# Side-chain substitutions in a minibinder against a pRiA4b Orf3-like protein

The starting design is a 79-residue minibinder modelled against a plasmid pRiA4b Orf3-like domain-containing protein from Bacillota. It sits on a surface made mostly of loops, rich in acidic and aromatic residues.

Target sequence: MKREKEVSYVISVSLGTGCYRHIKISSNATLDCFAQAVLDAFEFDNDHLYAFFLNNKRWDNGDAYYSDNADSADRLATHYKLKQVGLTAGKKFLYLFDFGDDWTFNCKVLRILEEETKKPEVIRSKGEAPEQYYDEYEEEYEEDFDDDDD

Starting binder: RRRRRYRGRAWYIFDVTVENPDGTLRTKTIDLLLPTSMTEEELIDKAREIVRNAPGAFFPAREVDIDNATIYVELREVQ

Predicted starting complex, target first:
Amino acid sequence: MKREKEVSYVISVSLGTGCYRHIKISSNATLDCFAQAVLDAFEFDNDHLYAFFLNNKRWDNGDAYYSDNADSADRLATHYKLKQVGLTAGKKFLYLFDFGDDWTFNCKVLRILEEETKKPEVIRSKGEAPEQYYDEYEEEYEEDFDDDDD
Amino acid sequence: RRRRRYRGRAWYIFDVTVENPDGTLRTKTIDLLLPTSMTEEELIDKAREIVRNAPGAFFPAREVDIDNATIYVELREVQ
């Protein structure tokens, strides 16, 4: 049992105009656990490398934490708990998932609560999650014709 | 809700070598899921760009001087 009192963060995760989730998560959870919680909230498969840029500057490796990639880089997200990375109310940071498709989740710490959270929980949800991969066969077909007379 | 996914993507395997200014080399195999519409040159350029932009995903920071390094990329055959 840890000696420090557990807190929980409520973190807003946004993909842009009107599409966001609020996630409540324990301060004892890792950044990797938070990454998975975000993907679960948006119904994405966790099949890519990712990075957190905790200074809110894309591609700034000075304050970045990375997915586990064998023979590993420094500052792996699996090795850092949320309480260890300086999350204060109002802090903004980036979760960049999939270096190819470049999904950028804009994160903001909304509240810090004196309570336990056993598993990450989506406590507010707005906007439909986009599809991680378009059905490009269907999407390409429809866009080629640029109509919907079918 | 649509559950179909376009199958015009493939996992590409790259051998990436970073040559630091002092001549030291670090090599890593990386996998990326990218569109099959990309040419080999485009795939290689994308892999190089990713390593330049997010070197910490692949190499410990103390082992690569990424801003001053030369990045060599070789695409393996797709299985």
């Amino acid at each position: 049992m840890k000696r420090e009192k557990e807190v929980s963060y409520v973190i807003s995760v946004s993909l842009g105009t009107g599409c966001y989730r609020h996630i409540k998560i324990s301060s004892n959870a890792t950044l990797d656990c938070f990454a998975q919680a975000v993907l679960d909230a948006f119904e994405f498969d966790n099949d890519h490398l990712y990075a957190f840029f905790l200074n809110n500057k894309r591609w700034d490796n000075g304050d970045a934490y990375y997915s586990d990639n064998a023979d590993s880089a420094d500052r792996l997200a699996t090795h850092y708990k949320l309480k260890q990375v300086g999350l204060t109310a109002g802090k903004k940071f980036l979760y960049l998932f999939d270096f190819g498709d470049d999904w950028t989740f804009n994160c903001k710490v909304l509240r810090i609560l004196e309570e336990e959270t056993k598993k990450p929980e989506v406590i507010r949800s707005k906007g439909e999650a986009p599809e991680q991969y378009y059905d490009e066969y269907e999407e390409e077909y429809e866009e080629d014709f640029d109509d919907d007379d079918d | 809700r649509r559950r179909r996914r376009y199958r015009g993507r493939a996992w590409y395997i790259f051998d990436v070598t970073v040559e630091n200014p002092d001549g030291t080399l670090r090599t890593k195999t990386i996998d990326l899921l990218l569109p099959t519409s990309m040419t080999e040159e485009e795939l290689i350029d994308k892999a190089r760009e990713i390593v330049r932009n997010a070197p910490g995903a692949f190499f410990p920071a103390r082992e690569v001087d990424i801003d001053n390094a030369t990045i060599y990329v070789e695409l393996r055959e797709v299985q």

The binder's N-terminal loop lies along target D135 and Y137. From its strands, R9 forms a salt bridge with target D101, and L33 meets target H48 and Y133. Its first helix and the following loop cover target L49, W59, Y66 and F99.

All structures and outcomes here come from computation, and no affinity has been measured. Each design modifies the working design, meaning the best one so far.

## R4W, R5Y and K28L

In the binder's N-terminal loop, R4 rests against target D135 and R5 grazes Y134 and D135. Strand residue K28 hydrogen-bonds to the target backbone at A70 and D71. What happens when all three become more hydrophobic?

Prediction: Affinity is about unchanged, so the starting design stays. W4 and L28 find no steady partner, and Y5 only brushes target Y141. The old contacts may contribute little.

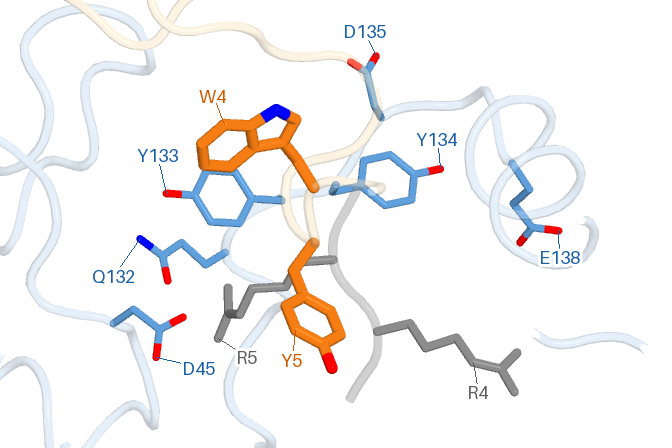
R4W and R5Y near target Y134 and D135, with old side chains gray, new ones orange and target residues blue. Each close-up shows one of several predicted models, with close polar atoms joined by dashes; the description keeps to bonds found in a majority of the models.

## R9Y and L33Q

On the binder's strands, R9 pairs with target D101 and touches Y133, while L33 lies against target H48 and Y133. How do tyrosine and glutamine compare?

Prediction: The pair is predicted to stabilize the complex and enters the working design. Y9 hydrogen-bonds to target D101 and still touches Y133, while Q33 hydrogen-bonds to target H48 and Y133. Glutamine plausibly satisfies polar groups on these rings that leucine cannot, though this design does not separate the substitutions.

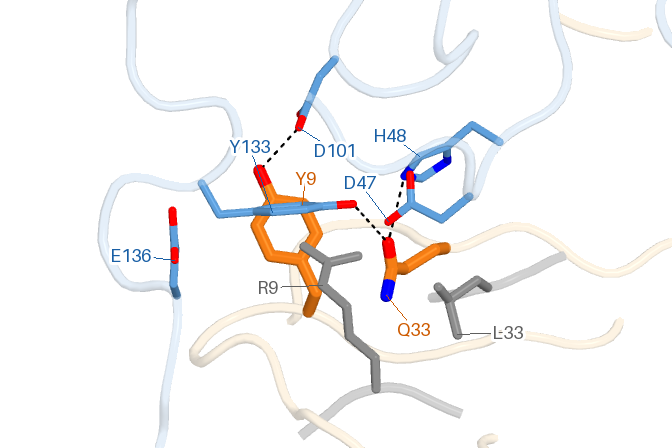
R9Y and L33Q with target H48, D101 and Y133.

## P35R

Binder P35, in the second strand, makes only glancing contact with target D101. What does arginine do here?

Prediction: Predicted affinity is higher, and P35R is carried forward. R35 forms a salt bridge with target D101. The likely reason for the gain is that a long, positive side chain reaches a carboxylate that proline cannot pair with.

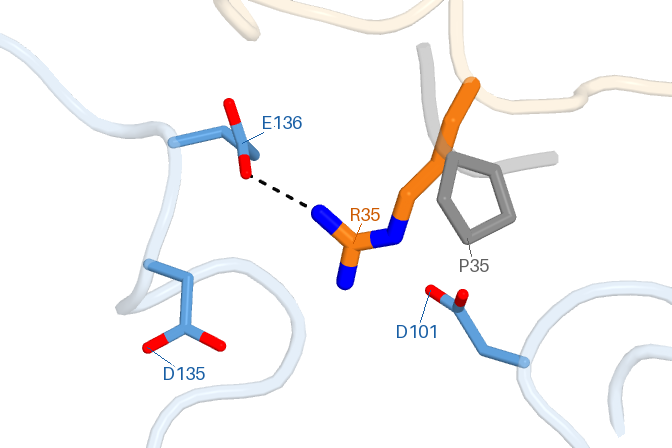
P35R with target D101, D135 and E136.

## F59V

Binder F59, in the loop after the first helix, has no steady contact with the target. Does changing it to valine matter?

Prediction: F59V is predicted to destabilize the complex and is dropped. V59 just reaches target S72, and neighboring binder P60 moves from target A73 to S72. The contacts do not clearly explain the loss; perhaps phenylalanine supports the loop's shape.

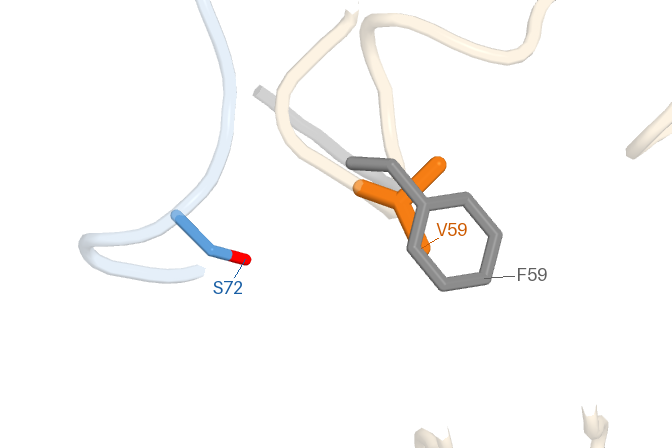
F59V beside target S72.

## R52L and R62N

Binder helix residue R52 skims target N61, and loop residue R62 skims target D74. What follows from replacing both with neutral residues?

Prediction: Predicted affinity is much lower, and the working design stands. Neither new residue holds a target contact. Elsewhere, binder R7 loosens against target E138, as does Q33 against target Y133. These modest changes leave the size of the loss unexplained.

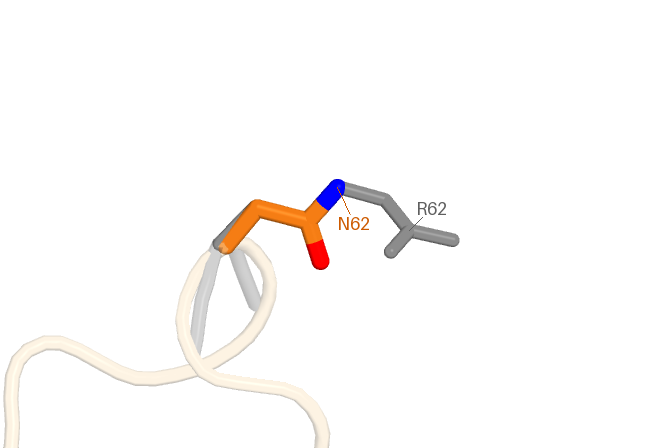
R62N, with the old binder laid onto the new pose and no target residue close enough to draw.

## R3I and A57V

Binder R3 forms a salt bridge with target E142. In another loop, A57 nestles against target Y66 and F99, its backbone hydrogen-bonding to N69 and S72. How do branched hydrophobic residues fare?

Prediction: They are predicted to destabilize the complex greatly, and neither is kept. I3 touches target E142 without the charge pairing. The binder shifts, with V57 contacting target Y66 and A70 but not F99. Valine may be too bulky here, although the lost salt bridge could also matter.

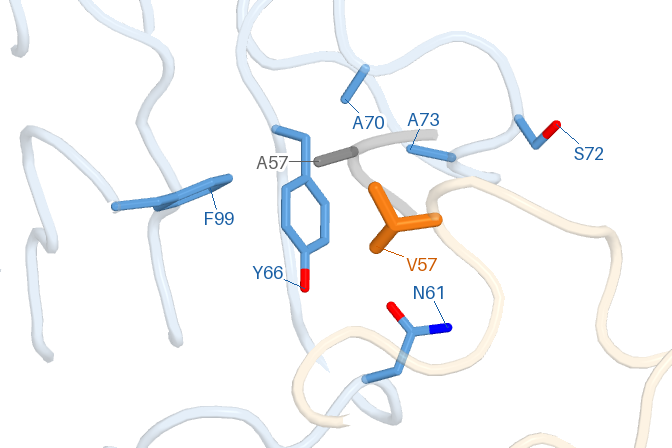
A57V among target Y66, A70, S72 and F99.

## R4V, R7N and F59N

In the working design, binder R4 and R7 form salt bridges with target D45 and E138 respectively, while F59 has no steady partner. What is the effect of changing these three loop residues?

Prediction: Predicted affinity is far lower, and the design is set aside. The binder cannot be placed reliably, so its new contacts are unknown. Given the result for F59V, losing phenylalanine may be part of the cause.

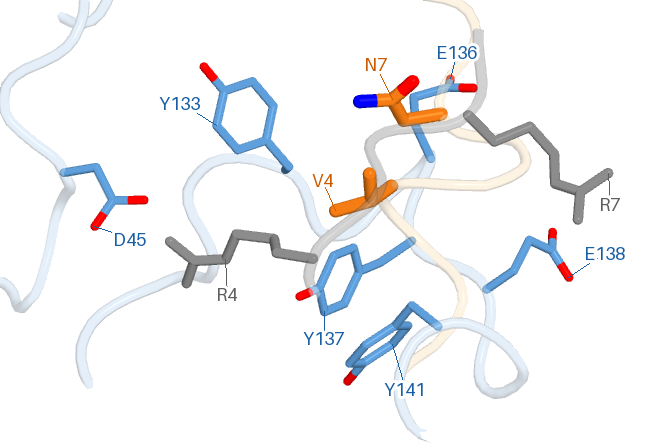
R4V and R7N laid onto the earlier pose, near target D45, Y137 and E138.

## R7W and R62Y

Binder R7 pairs with target E138, and R62 lies at the edge of target D74. What if both loop positions become aromatic?

Prediction: The modelled complex is about as stable as before, so the arginines stay. W7 leans on target D135, and Y62 remains in light contact with target D74. The salt bridge from position 7 seems dispensable, or its loss is offset.

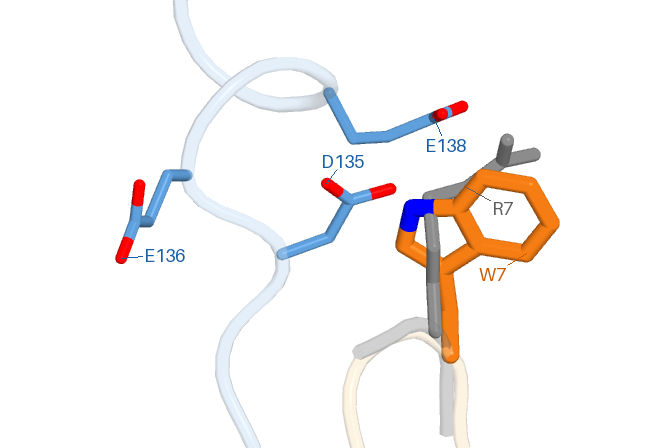
R7W with target D135, E136 and E138.

## Y9R

Binder Y9 hydrogen-bonds to target D101 and sits against Y133. What happens when this strand position returns to arginine?

Prediction: Predicted affinity holds roughly level, and Y9 stays. R9 regains its salt bridge with target D101 and touches Y133, while binder R4 and Y6 lose their bonds to target D45. Either residue seems to serve, suggesting that L33Q supplies the earlier gain, though R35 is now present too.

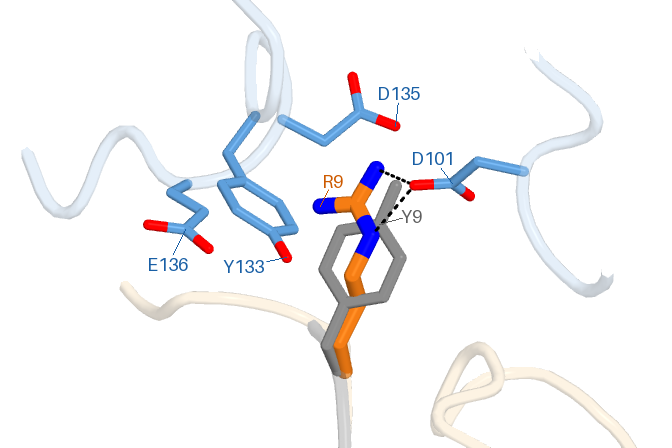
Y9R near target D101 and Y133, with the old binder laid onto the new pose.

## Y6R and F58M

Binder Y6 hydrogen-bonds to target D45 and lies against Y133 and Y137. Binder F58 contacts target L49 and F99. How do flexible chains compare with these loop aromatics?

Prediction: The pair is predicted to destabilize the complex strongly and is discarded. R6 retains only target Y137, and M58 scarcely reaches target L49 and D71. Both rings probably fit their surfaces better, but their shares of the loss cannot be separated.

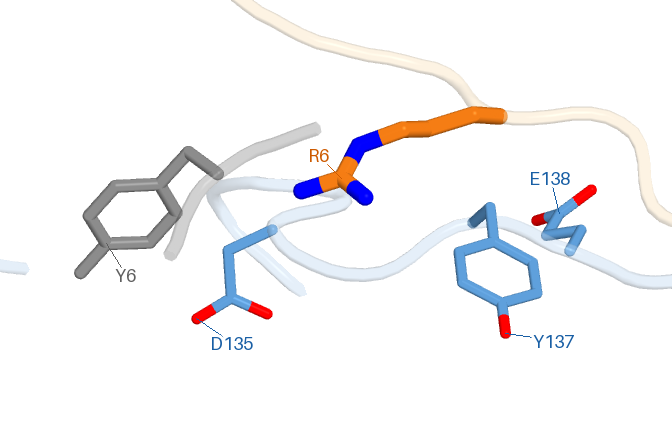
Y6R near target D135, Y137 and E138, with the old binder laid onto the new pose.

## Y9H, G56P and R62D

Binder Y9 contacts target D101 and Y133. In the loop after the helix, G56 grazes target Y66 and S72, and R62 grazes target D74. What do histidine, proline and aspartate do together?

Prediction: Predicted affinity is lower, leaving the working design unchanged. H9 preserves tyrosine's contacts. The binder shifts, P56 meets target N61, Y66 and A73, and D62 has no steady partner. Repulsion between D62 and the acidic target is one possible cause.

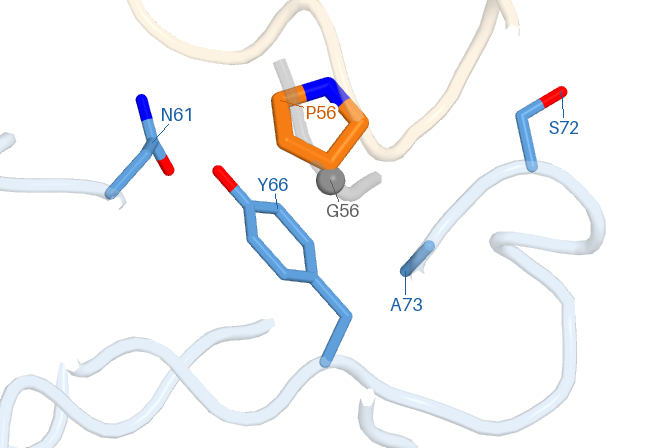
G56P with target N61, Y66, S72 and A73.

## K46R and G56P

Binder helix residue K46 only brushes target F99 and G100, as G56 does target Y66 and S72. How does the proline fare alongside an arginine at position 46?

Prediction: This combination is predicted to stabilize the complex and joins the working design. R46 hydrogen-bonds to the target backbone at F99 and G100 and forms a salt bridge with D102. The binder shifts, P56 again meets target N61, Y66 and A73, and Y9 leaves target D101. Arginine's broad guanidinium group may bridge partners that lysine cannot, while proline may stiffen the loop; neither is tested alone.

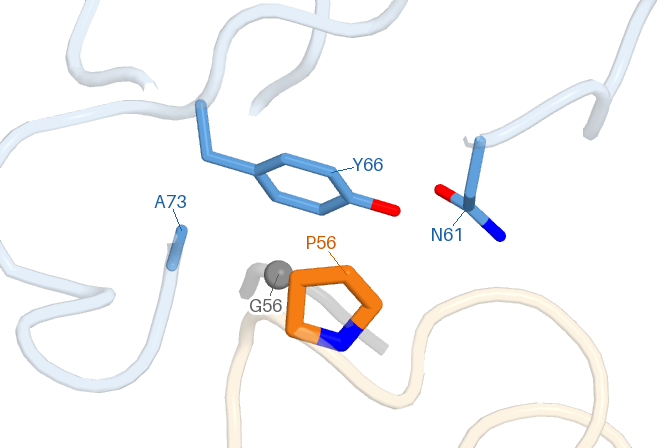
G56P with target N61, Y66 and A73.

## A57V and F58G

Binder A57 now rests on target Y66, while F58 touches target L49 and hydrogen-bonds through its backbone to S72. What comes of enlarging one loop side chain and removing the next?

Prediction: Predicted affinity is much lower, and both substitutions are dropped. In a shifted pose, V57 meets target F99, G58 has no lasting contact, and R46 loses its salt bridge with target D102. Crowding by valine and loss of the phenyl ring could each contribute.

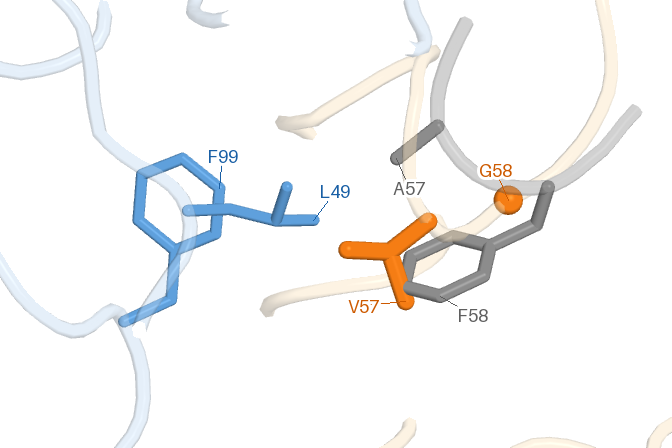
A57V and F58G near target L49 and F99, with the old binder laid onto the new pose.

## A54I and F58H

Binder loop residue A54 sits among target W59, Y66 and F99, and F58 lies against target L49. How does the interface respond to isoleucine and histidine?

Prediction: They are predicted to destabilize the complex severely and are not retained. No dependable pose emerges to show new contacts. Isoleucine may overfill the aromatic cluster, and polar histidine may suit the target's leucine poorly.

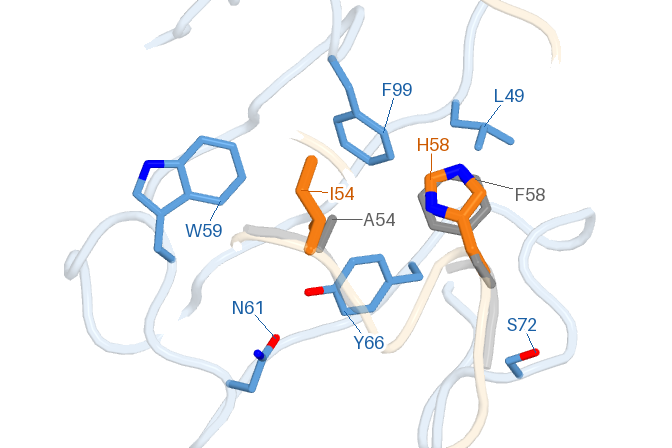
A54I and F58H with target L49, W59, Y66 and F99.

## I50M, A54W and F58Q

Binder I50 contacts target F99 from the helix, A54 faces the same aromatic cluster, and F58 meets target L49. What happens when all three change?

Prediction: The working design stays, as predicted affinity is far lower. The binder's placement is again too uncertain to read contacts. Tryptophan probably needs more room than alanine leaves, and glutamine offers little hydrophobic surface, but no single substitution can be blamed.

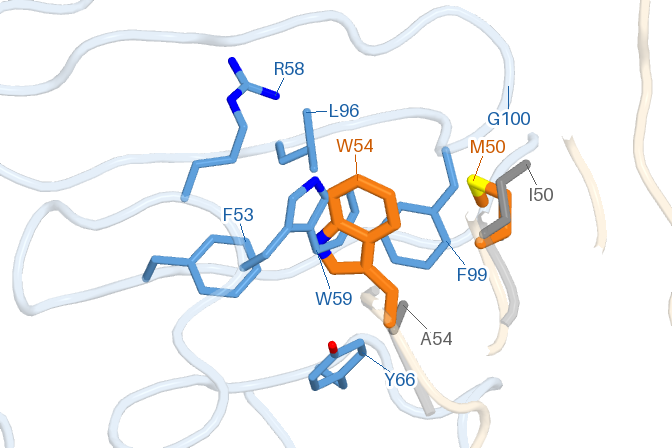
I50M and A54W laid onto the earlier pose, near target W59, Y66 and F99.

## R4K, L32I and P55T

Binder loop residues R4 and P55 now only skim target D45 and N61 respectively, and strand residue L32 has no steady target contact. What do lysine at 4, isoleucine at 32 and threonine at 55 change?

Prediction: Predicted affinity is higher, and all three are kept. K4 forms a salt bridge with target D45, and binder R7 gains contact with target Y137. I32 and T55 engage the target no more than their predecessors. The salt bridge is a plausible contributor, though its effect is not isolated.

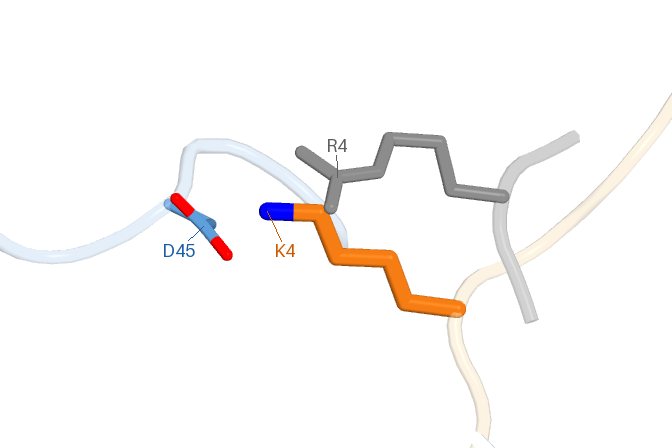
R4K beside target D45.

## The final design

The best design overall carries R4K, R9Y, L32I, L33Q, P35R, K46R, P55T and G56P. Its predicted affinity is far higher than that of the start, and its interface is modelled with confidence.

Final binder: RRRKRYRGYAWYIFDVTVENPDGTLRTKTIDIQLRTSMTEEELIDRAREIVRNATPAFFPAREVDIDNATIYVELREVQ

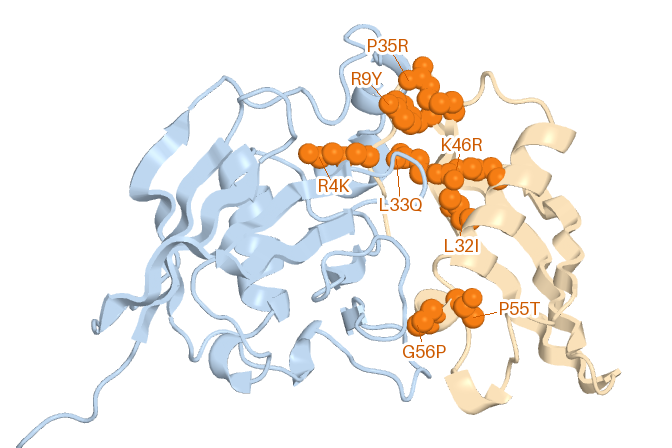
The final complex, with the target pale blue, the binder pale orange and side chains that differ from the start as orange spheres.

## What this target wants from a binder

The predictions favor a close hydrophobic fit from the binder's helix and following loop: I50 against target F99, small alanines at 54 and 57 against the aromatic cluster, and F58 against target L49. Proline fits at binder position 56.

Around that patch, they favor well-placed polar groups. Binder Q33 hydrogen-bonds to target H48 and Y133, K4 and Y6 engage target D45, and R46 reaches target D102 and the nearby backbone. Arginine at 35 helps when introduced, although its salt bridge is not among the final contacts. Position 9 accepts tyrosine or arginine.

The predictions argue against enlarging binder A54 or A57 and against replacing Y6 or F58, though all of that evidence comes from combined substitutions. They also favor keeping F59 and avoiding R52L with R62N, so even residues with little target contact deserve care.